# Fitting a nanobody to a loop of integration host factor

A glycine, the one residue with no side chain, sits between an isoleucine and a glutamate where a helix gives way to a loop. It marks the site studied here on integration host factor from Eggerthellaceae, or possibly one domain of that protein.

Target sequence: MSARKARAALKVRIKIGEVFVADAMAHPDAQDMRVKQFIMAFPGFGCARAEAVMRAAKIAETRRVRSLGTRQRSRLVEILAQG

Starting nanobody (VHH): QVQLQESGGGLVQAGGSLRLSCAASGSTYGLNVMGWYRQAPGKQRELVAVIRGERTLYADSVKGRFTISRDNAKNTVYLQMDSLRPEDTAVYYCNANRGNYGGERYWGQGTQVTVSS

The predicted pose of the binder on its target:
């Protein structure tokens, strides 16, 4: 399965709510995603809201999920789990 | 709390059909996502199907053969399994999630499905 198809499959699981934030963030297929794209996979998180979340968590615009630090990961879990 | 009770498992010949049911009881408010997972001996538990409102998602291995549905009045989710294969042999677990992406996950005790050739 190509990396693009695997990421798309994970995004569908996120949209329907089958996977929790912490599990989605740890998933191998999320690691190479831009953090903004990862956030936007969650319902209610469009471009503007995703950017605001990244600013609040002090995450650089170009950051990929694999490069997030522990505190940034915890912060995203809190924000995204609340909706 | 929430209790999930599966039923409908059993022994069936290849090509046959079974219908699994899972009734949720207890504090069932907010169980928006319900689904079915399965685990064969020596393998990890895998997603079979999940339903949230009008949306469904199926594992590739069961698309076209299995149908998930839900009766909201009864807090019950169903899995209609048609064209069963020996590879579908597993313990099938009901799952329900409360809240958003960081809430509570609930599991049933499982029901055995065995498909003989």
């Amino acid at each position: 399965m190509s990396a693009r198809k695997a990421r798309a499959a994970l995004k569908v699981r996120i949209k329907i709510g089958e996977v929790f934030v912490a599990d989605a963030m740890a998933h191998p297929d999320a690691q190479d995603m831009r953090v903004k794209q990862f956030i936007m996979a969650f319902p209610g998180f469009g471009c503007a809201r995703a950017e605001a979340v990244m600013r609040a968590a002090k995450i650089a615009e170009t950051r990929r999920v694999r490069s997030l630090g522990t505190r940034q990961r915890s912060r995203l879990v809190e924000i995204l789990a609340q909706g | 709390q929430v209790q999930l009770q599966e039923s409908g498992g059993g022994l069936v010949q290849a090509g046959g059909s079974l219908r699994l049911s899972c009734a949720a009881s207890g504090s069932t408010y907010g169980l928006n996502v319900m689904g079915w997972y399965r685990q064969a001996p020596g393998k990890q538990r895998e997603l079979v199907a999940v339903i949230r409102g009008e949306r469904t998602l199926y594992a590739d291995s069961v698309k076209g053969r299995f149908t998930i549905s839900r009766d909201n009045a009864k807090n019950t989710v169903y899995l209609q399994m048609d064209s069963l294969r020996p590879e579908d042999t597993a313990v099938y677990y009901c799952n329900a999630n409360r809240g958003n992406y960081g809430g509570e996950r609930y599991w049933g005790q499982g029901t055995q499905v065995t498909v003989s050739s």

All structures are computer models, and every effect on binding is predicted from them rather than measured. Residues are numbered sequentially along each chain, without an antibody numbering scheme.

In the starting model, the nanobody's V33 in CDR1 rests against that glycine, target G17. Its CDR2 residues gather around target I16, while framework Y37 and L47 meet target E18. CDR3 reaches target F20, V21, F42 and P43. Each design is built from the best so far, the incumbent, and compared with it. Every substitution is in the nanobody.

## Design 1: V50->I and L57->D

With V50->I and L57->D in CDR2, the modelled interaction gets much weaker. Originally V50 lies against target I16 and E18, and L57 against V12, R13 and I16. The variant has no reliable pose. Aspartate may be poorly suited to this largely nonpolar patch, or isoleucine may crowd it, but the effects cannot be separated. The starting design remains the incumbent.

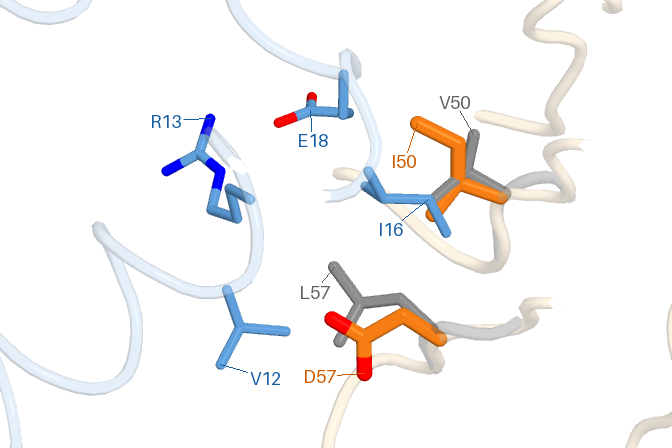
V50->I and L57->D are overlaid on the earlier pose near target V12, R13, I16 and E18, with old side chains gray, new ones orange and target residues blue. Throughout, dashed lines are the polar contacts of just the one model drawn; some don't hold up in repeat predictions, and the text doesn't count them.

## Design 2: Y101->L

Y101->L in CDR3 leaves the modelled interaction about as strong as before. Tyrosine hydrogen-bonds to the backbone of target I14 and K15 and touches I14, G17, V21, F42 and P43. Leucine gives up those hydrogen bonds but still meets G17, F42 and P43, and the main-chain hydrogen bond with V21 survives. Nonpolar packing and backbone pairing may therefore supply most of this position's value. The incumbent keeps Y101.

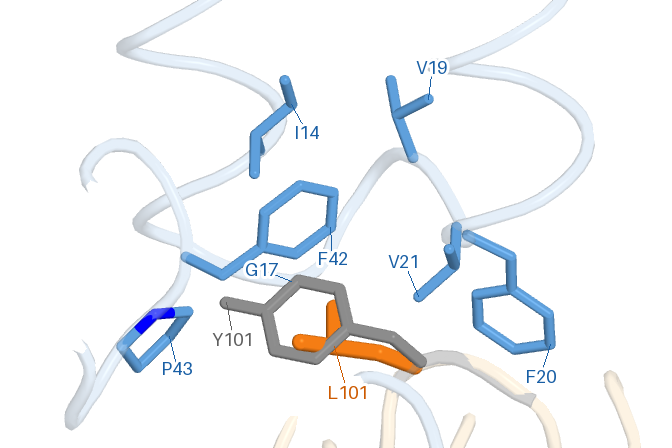
Y101->L is shown with target I14, G17, V19, F20, V21, F42 and P43.

## Design 3: Y101->Q and R105->I

Combining Y101->Q and R105->I in CDR3 sharply weakens the modelled interaction. In the incumbent, R105 hydrogen-bonds to the backbone of target E18 and lies against F20. Isoleucine has no side-chain donor, and glutamine offers less nonpolar surface to F42 and P43 than tyrosine does. Either could matter, but no dependable pose emerges to show which. Both are dropped.

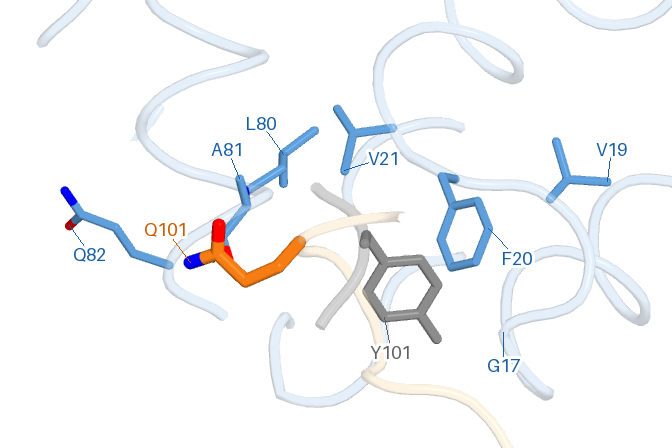
Y101->Q is shown with target G17, V19, F20, V21, L80, A81 and Q82.

## Design 4: L57->V and E104->V

The modelled interaction gets stronger with L57->V in CDR2 and E104->V in CDR3. Valine at 57 keeps leucine's contacts with target V12 and I16 but no longer reaches R13. Position 104 only grazes F20, before and after, although it loses a negative charge. These contacts do not explain the gain, and neither substitution can be credited alone. Both enter the new incumbent.

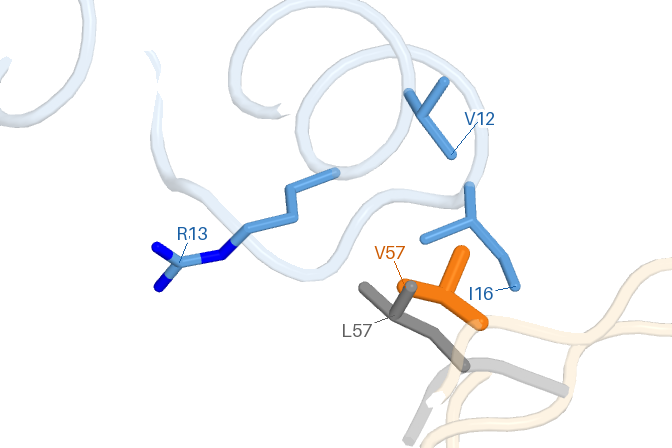
L57->V is shown with target V12, R13 and I16.

## Design 5: V50->N

V50->N makes the modelled interaction far weaker and leaves the pose uncertain. Valine supplies a compact hydrocarbon surface against target I16 and E18. Asparagine is similar in size, but its amide needs hydrogen-bond partners, so burying it beside I16 is probably costly. V50 stays.

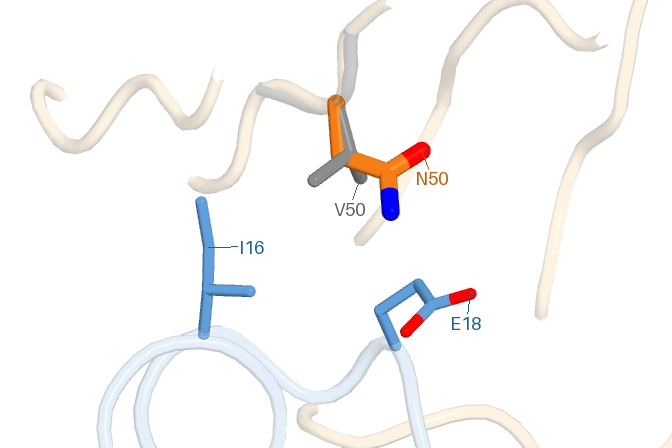
V50->N is overlaid on the earlier pose beside target I16 and E18.

## Design 6: V33->Q

After V33->Q in CDR1, the modelled interaction is much weaker. Valine sits directly against target G17, where the absence of a side chain allows a close approach to the backbone. Glutamine is longer and polar, and may not fit that space, though no trustworthy pose is available to check. The incumbent is unchanged.

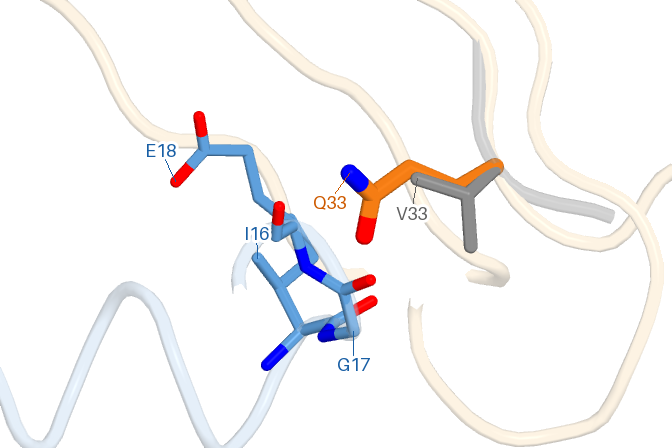
V33->Q is overlaid on the earlier pose beside target I16, G17 and E18.

## Design 7: V33->H

A large drop in the strength of the modelled interaction follows V33->H. A rigid, polar ring replaces the valine facing target G17, and the model cannot place the nanobody with confidence. Histidine and glutamine both add bulk and polarity, so either property could be responsible. V33 is retained.

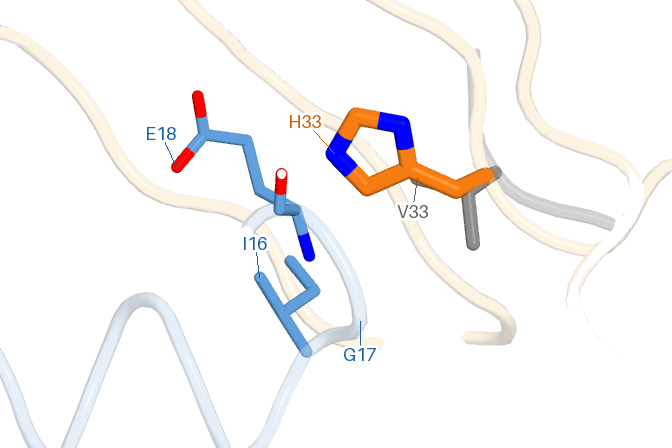
V33->H is overlaid on the earlier pose beside target I16, G17 and E18.

## Design 8: N97->S

N97->S in CDR3 weakens the modelled interaction. Asparagine rests against target F20, whereas the shorter serine only brushes G17. The nanobody's V33 also loses its contact with G17. Shortening this side chain seems to loosen the fit around the loop beyond the substituted position, and the incumbent keeps N97.

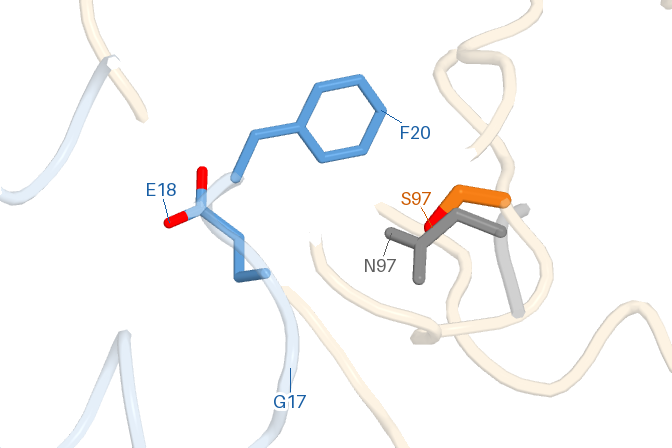
N97->S is shown with target G17, E18 and F20.

## Design 9: V57->L and N97->H

Together, V57->L and N97->H give a weaker modelled interaction. Leucine regains target R13 while keeping V12 and I16. Histidine preserves the contact with F20 and adds a hydrogen bond to the G17 backbone. The added contacts do not account for the decline, which could come from either substitution. A busier interface need not be a better-fitting one, and neither is kept.

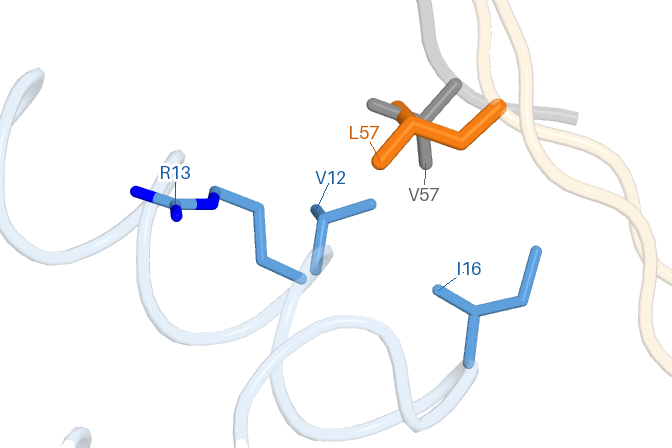
V57->L is shown with target V12, R13 and I16.

## Design 10: N97->Y

The modelled interaction becomes far weaker with N97->Y. An aromatic ring might seem a natural replacement for asparagine beside target F20, but the variant has no credible pose. Tyrosine may be too large for the space along the loop. Taken with the serine result, this suggests a narrow range of acceptable sizes. N97 stays.

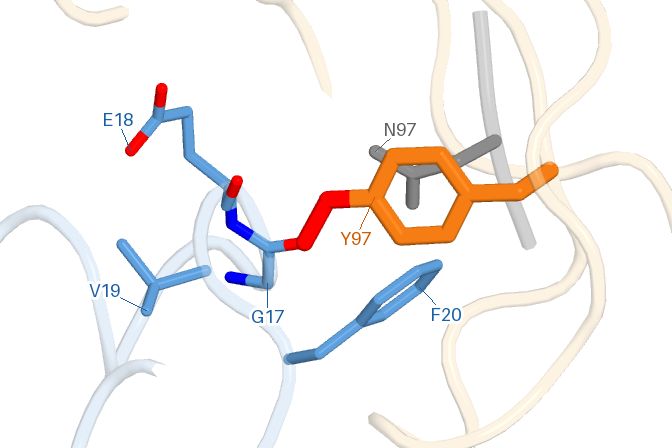
N97->Y is shown with target G17, E18, V19 and F20.

## Design 11: R55->Y and N97->M

Pairing R55->Y in CDR2 with N97->M greatly weakens the modelled interaction. The incumbent's R55 lies against target I16, and its N97 against F20. The variant exchanges a flexible, charged side chain for a ring, and a short amide for a longer nonpolar chain. With the pose unresolved, neither can be singled out, and both are discarded.

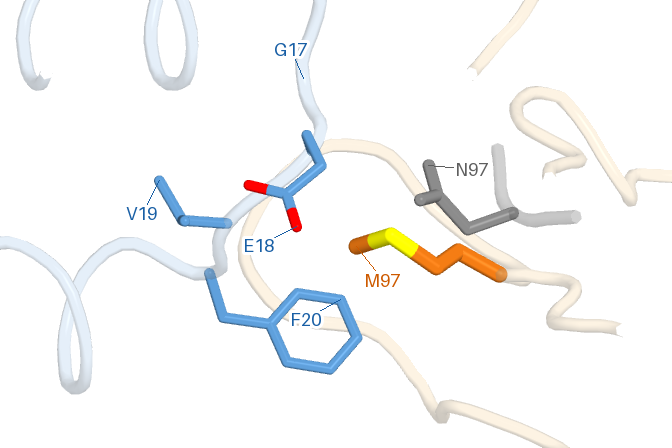
N97->M is shown with target G17, E18, V19 and F20.

## Design 12: V33->L and R52->A

V33->L and R52->A leave the modelled interaction much weaker. In CDR2, R52 both presses against target I16 and hydrogen-bonds to its backbone, a role alanine is too short to fill. Leucine stays nonpolar but adds bulk opposite G17. Crowding would fit all the substitutions at 33, yet losing R52 could be enough, and there is no reliable pose to consult. The incumbent stands.

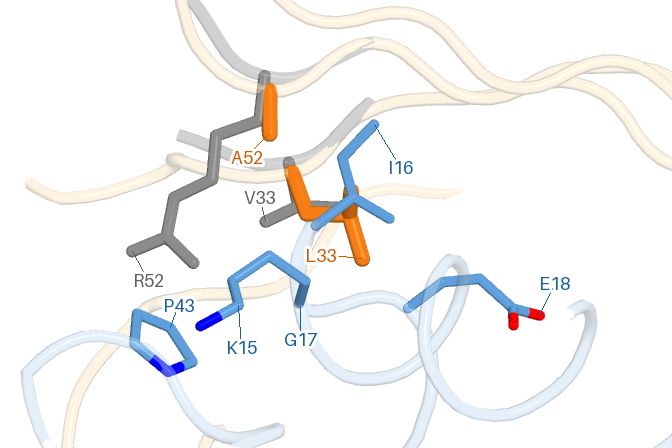
V33->L and R52->A are overlaid on the earlier pose near target K15, I16, G17, E18 and P43.

## Design 13: V57->Y

With V57->Y, the modelled interaction gets stronger. Valine touches target V12 and I16, while tyrosine leaves I16 and lies along A9, V12 and R13. Nearby, the nanobody's R55 gains contact with target K15. Leucine also reached R13, so the benefit more plausibly comes from a broad ring covering the helix as far as A9, perhaps helped by R55. This design becomes the incumbent.

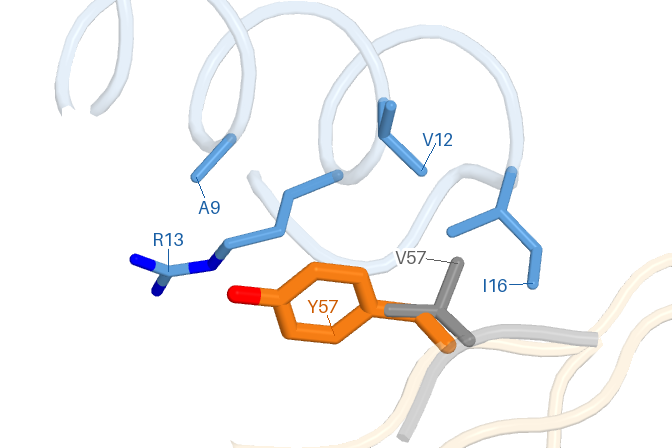
V57->Y is shown with target A9, V12, R13 and I16.

## Design 14: Y101->W

Y101->W strengthens the modelled interaction. Tryptophan keeps the hydrogen bond to the target's I14 backbone, the main-chain pairing with V21, and the contacts with G17, F42 and P43. It loses the K15 hydrogen bond and the packing that the incumbent's tyrosine has with I14, V21 and A81, but reaches Q82. The nanobody's R105 also forms a salt bridge with target D23.

The larger ring may fill this nonpolar hollow better than tyrosine or leucine, and the new salt bridge may contribute. W101 is carried forward.

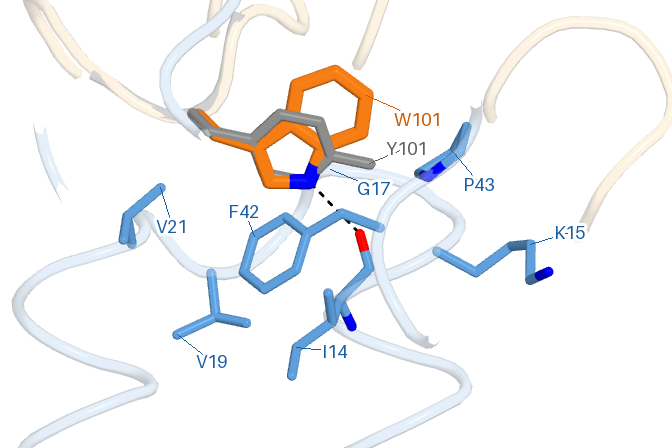
Y101->W is shown with target I14, K15, G17, V19, V21, F42 and P43.

## Design 15: I51->L

The modelled interaction is essentially unchanged by I51->L in CDR2. Both side chains have only glancing contact with target I16, so rearranging the branch probably alters little at the interface. The incumbent keeps I51.

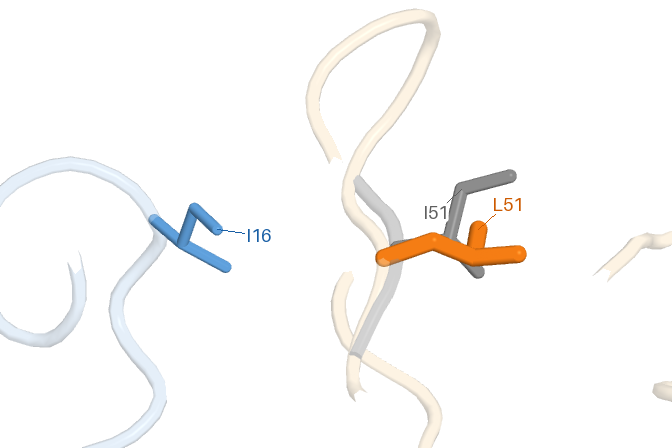
I51->L is shown with target I16.

## Design 16: I51->F

I51->F makes no appreciable difference to the modelled interaction. Even phenylalanine merely skims target I16, as isoleucine does, which suggests that this side chain points largely away from the target. I51 is retained.

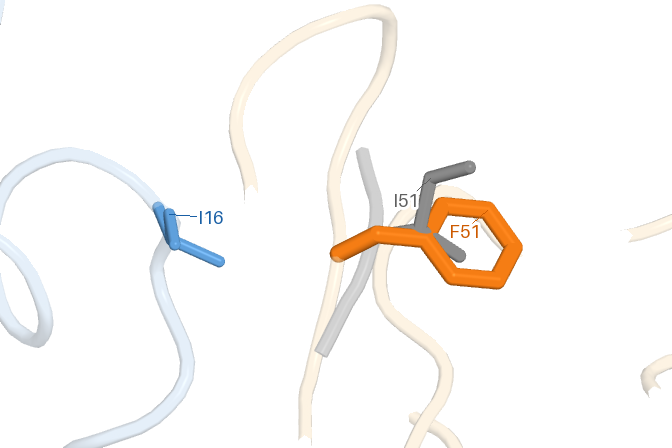
I51->F is shown with target I16.

## The resulting nanobody

Design 14 is the best overall, carrying L57->Y, Y101->W and E104->V relative to the start. Its modelled interaction is far stronger than the starting design's, and its interface is predicted with confidence.

Final sequence: QVQLQESGGGLVQAGGSLRLSCAASGSTYGLNVMGWYRQAPGKQRELVAVIRGERTYYADSVKGRFTISRDNAKNTVYLQMDSLRPEDTAVYYCNANRGNWGGVRYWGQGTQVTVSS

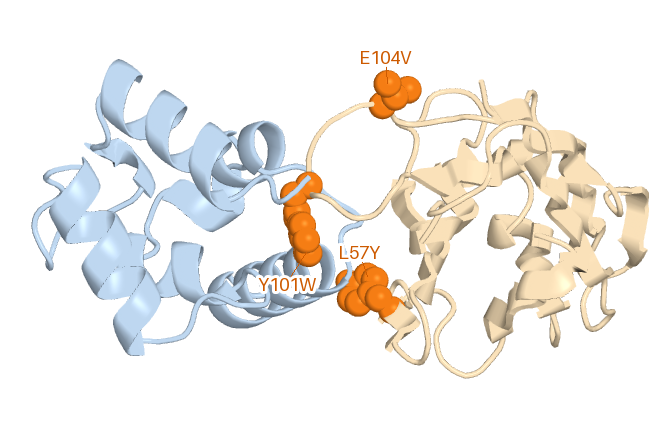
The final complex shows the target in pale blue and the nanobody in pale orange, with side chains that differ from the start as orange spheres.

## What this target wants from a binder

The predictions favor a close fit around target I16, G17 and E18, with small nonpolar valines at binder positions 33 and 50. Asparagine is favored at 97, where it touches target F20 and, in the final model, hydrogen-bonds to the G17 backbone. The binder's R52 and R105 hydrogen-bond to the target backbone, and R55 covers K15 and I16, though none of these arginines is tested alone. Framework Y37 and L47 meet target E18 and are never varied.

On either side of this center, the predictions favor large aromatic side chains: tyrosine at 57 along the target's A9, V12 and R13, and tryptophan at 101 against its F42 and P43. Binder position 51 appears tolerant, and the separate value of V104 is unknown.

The models argue against larger polar residues at 33, a polar amide at 50, and either shrinking 97 to serine or enlarging it to tyrosine. Aspartate at 57 and glutamine at 101 also warrant caution, although each appears only alongside another substitution.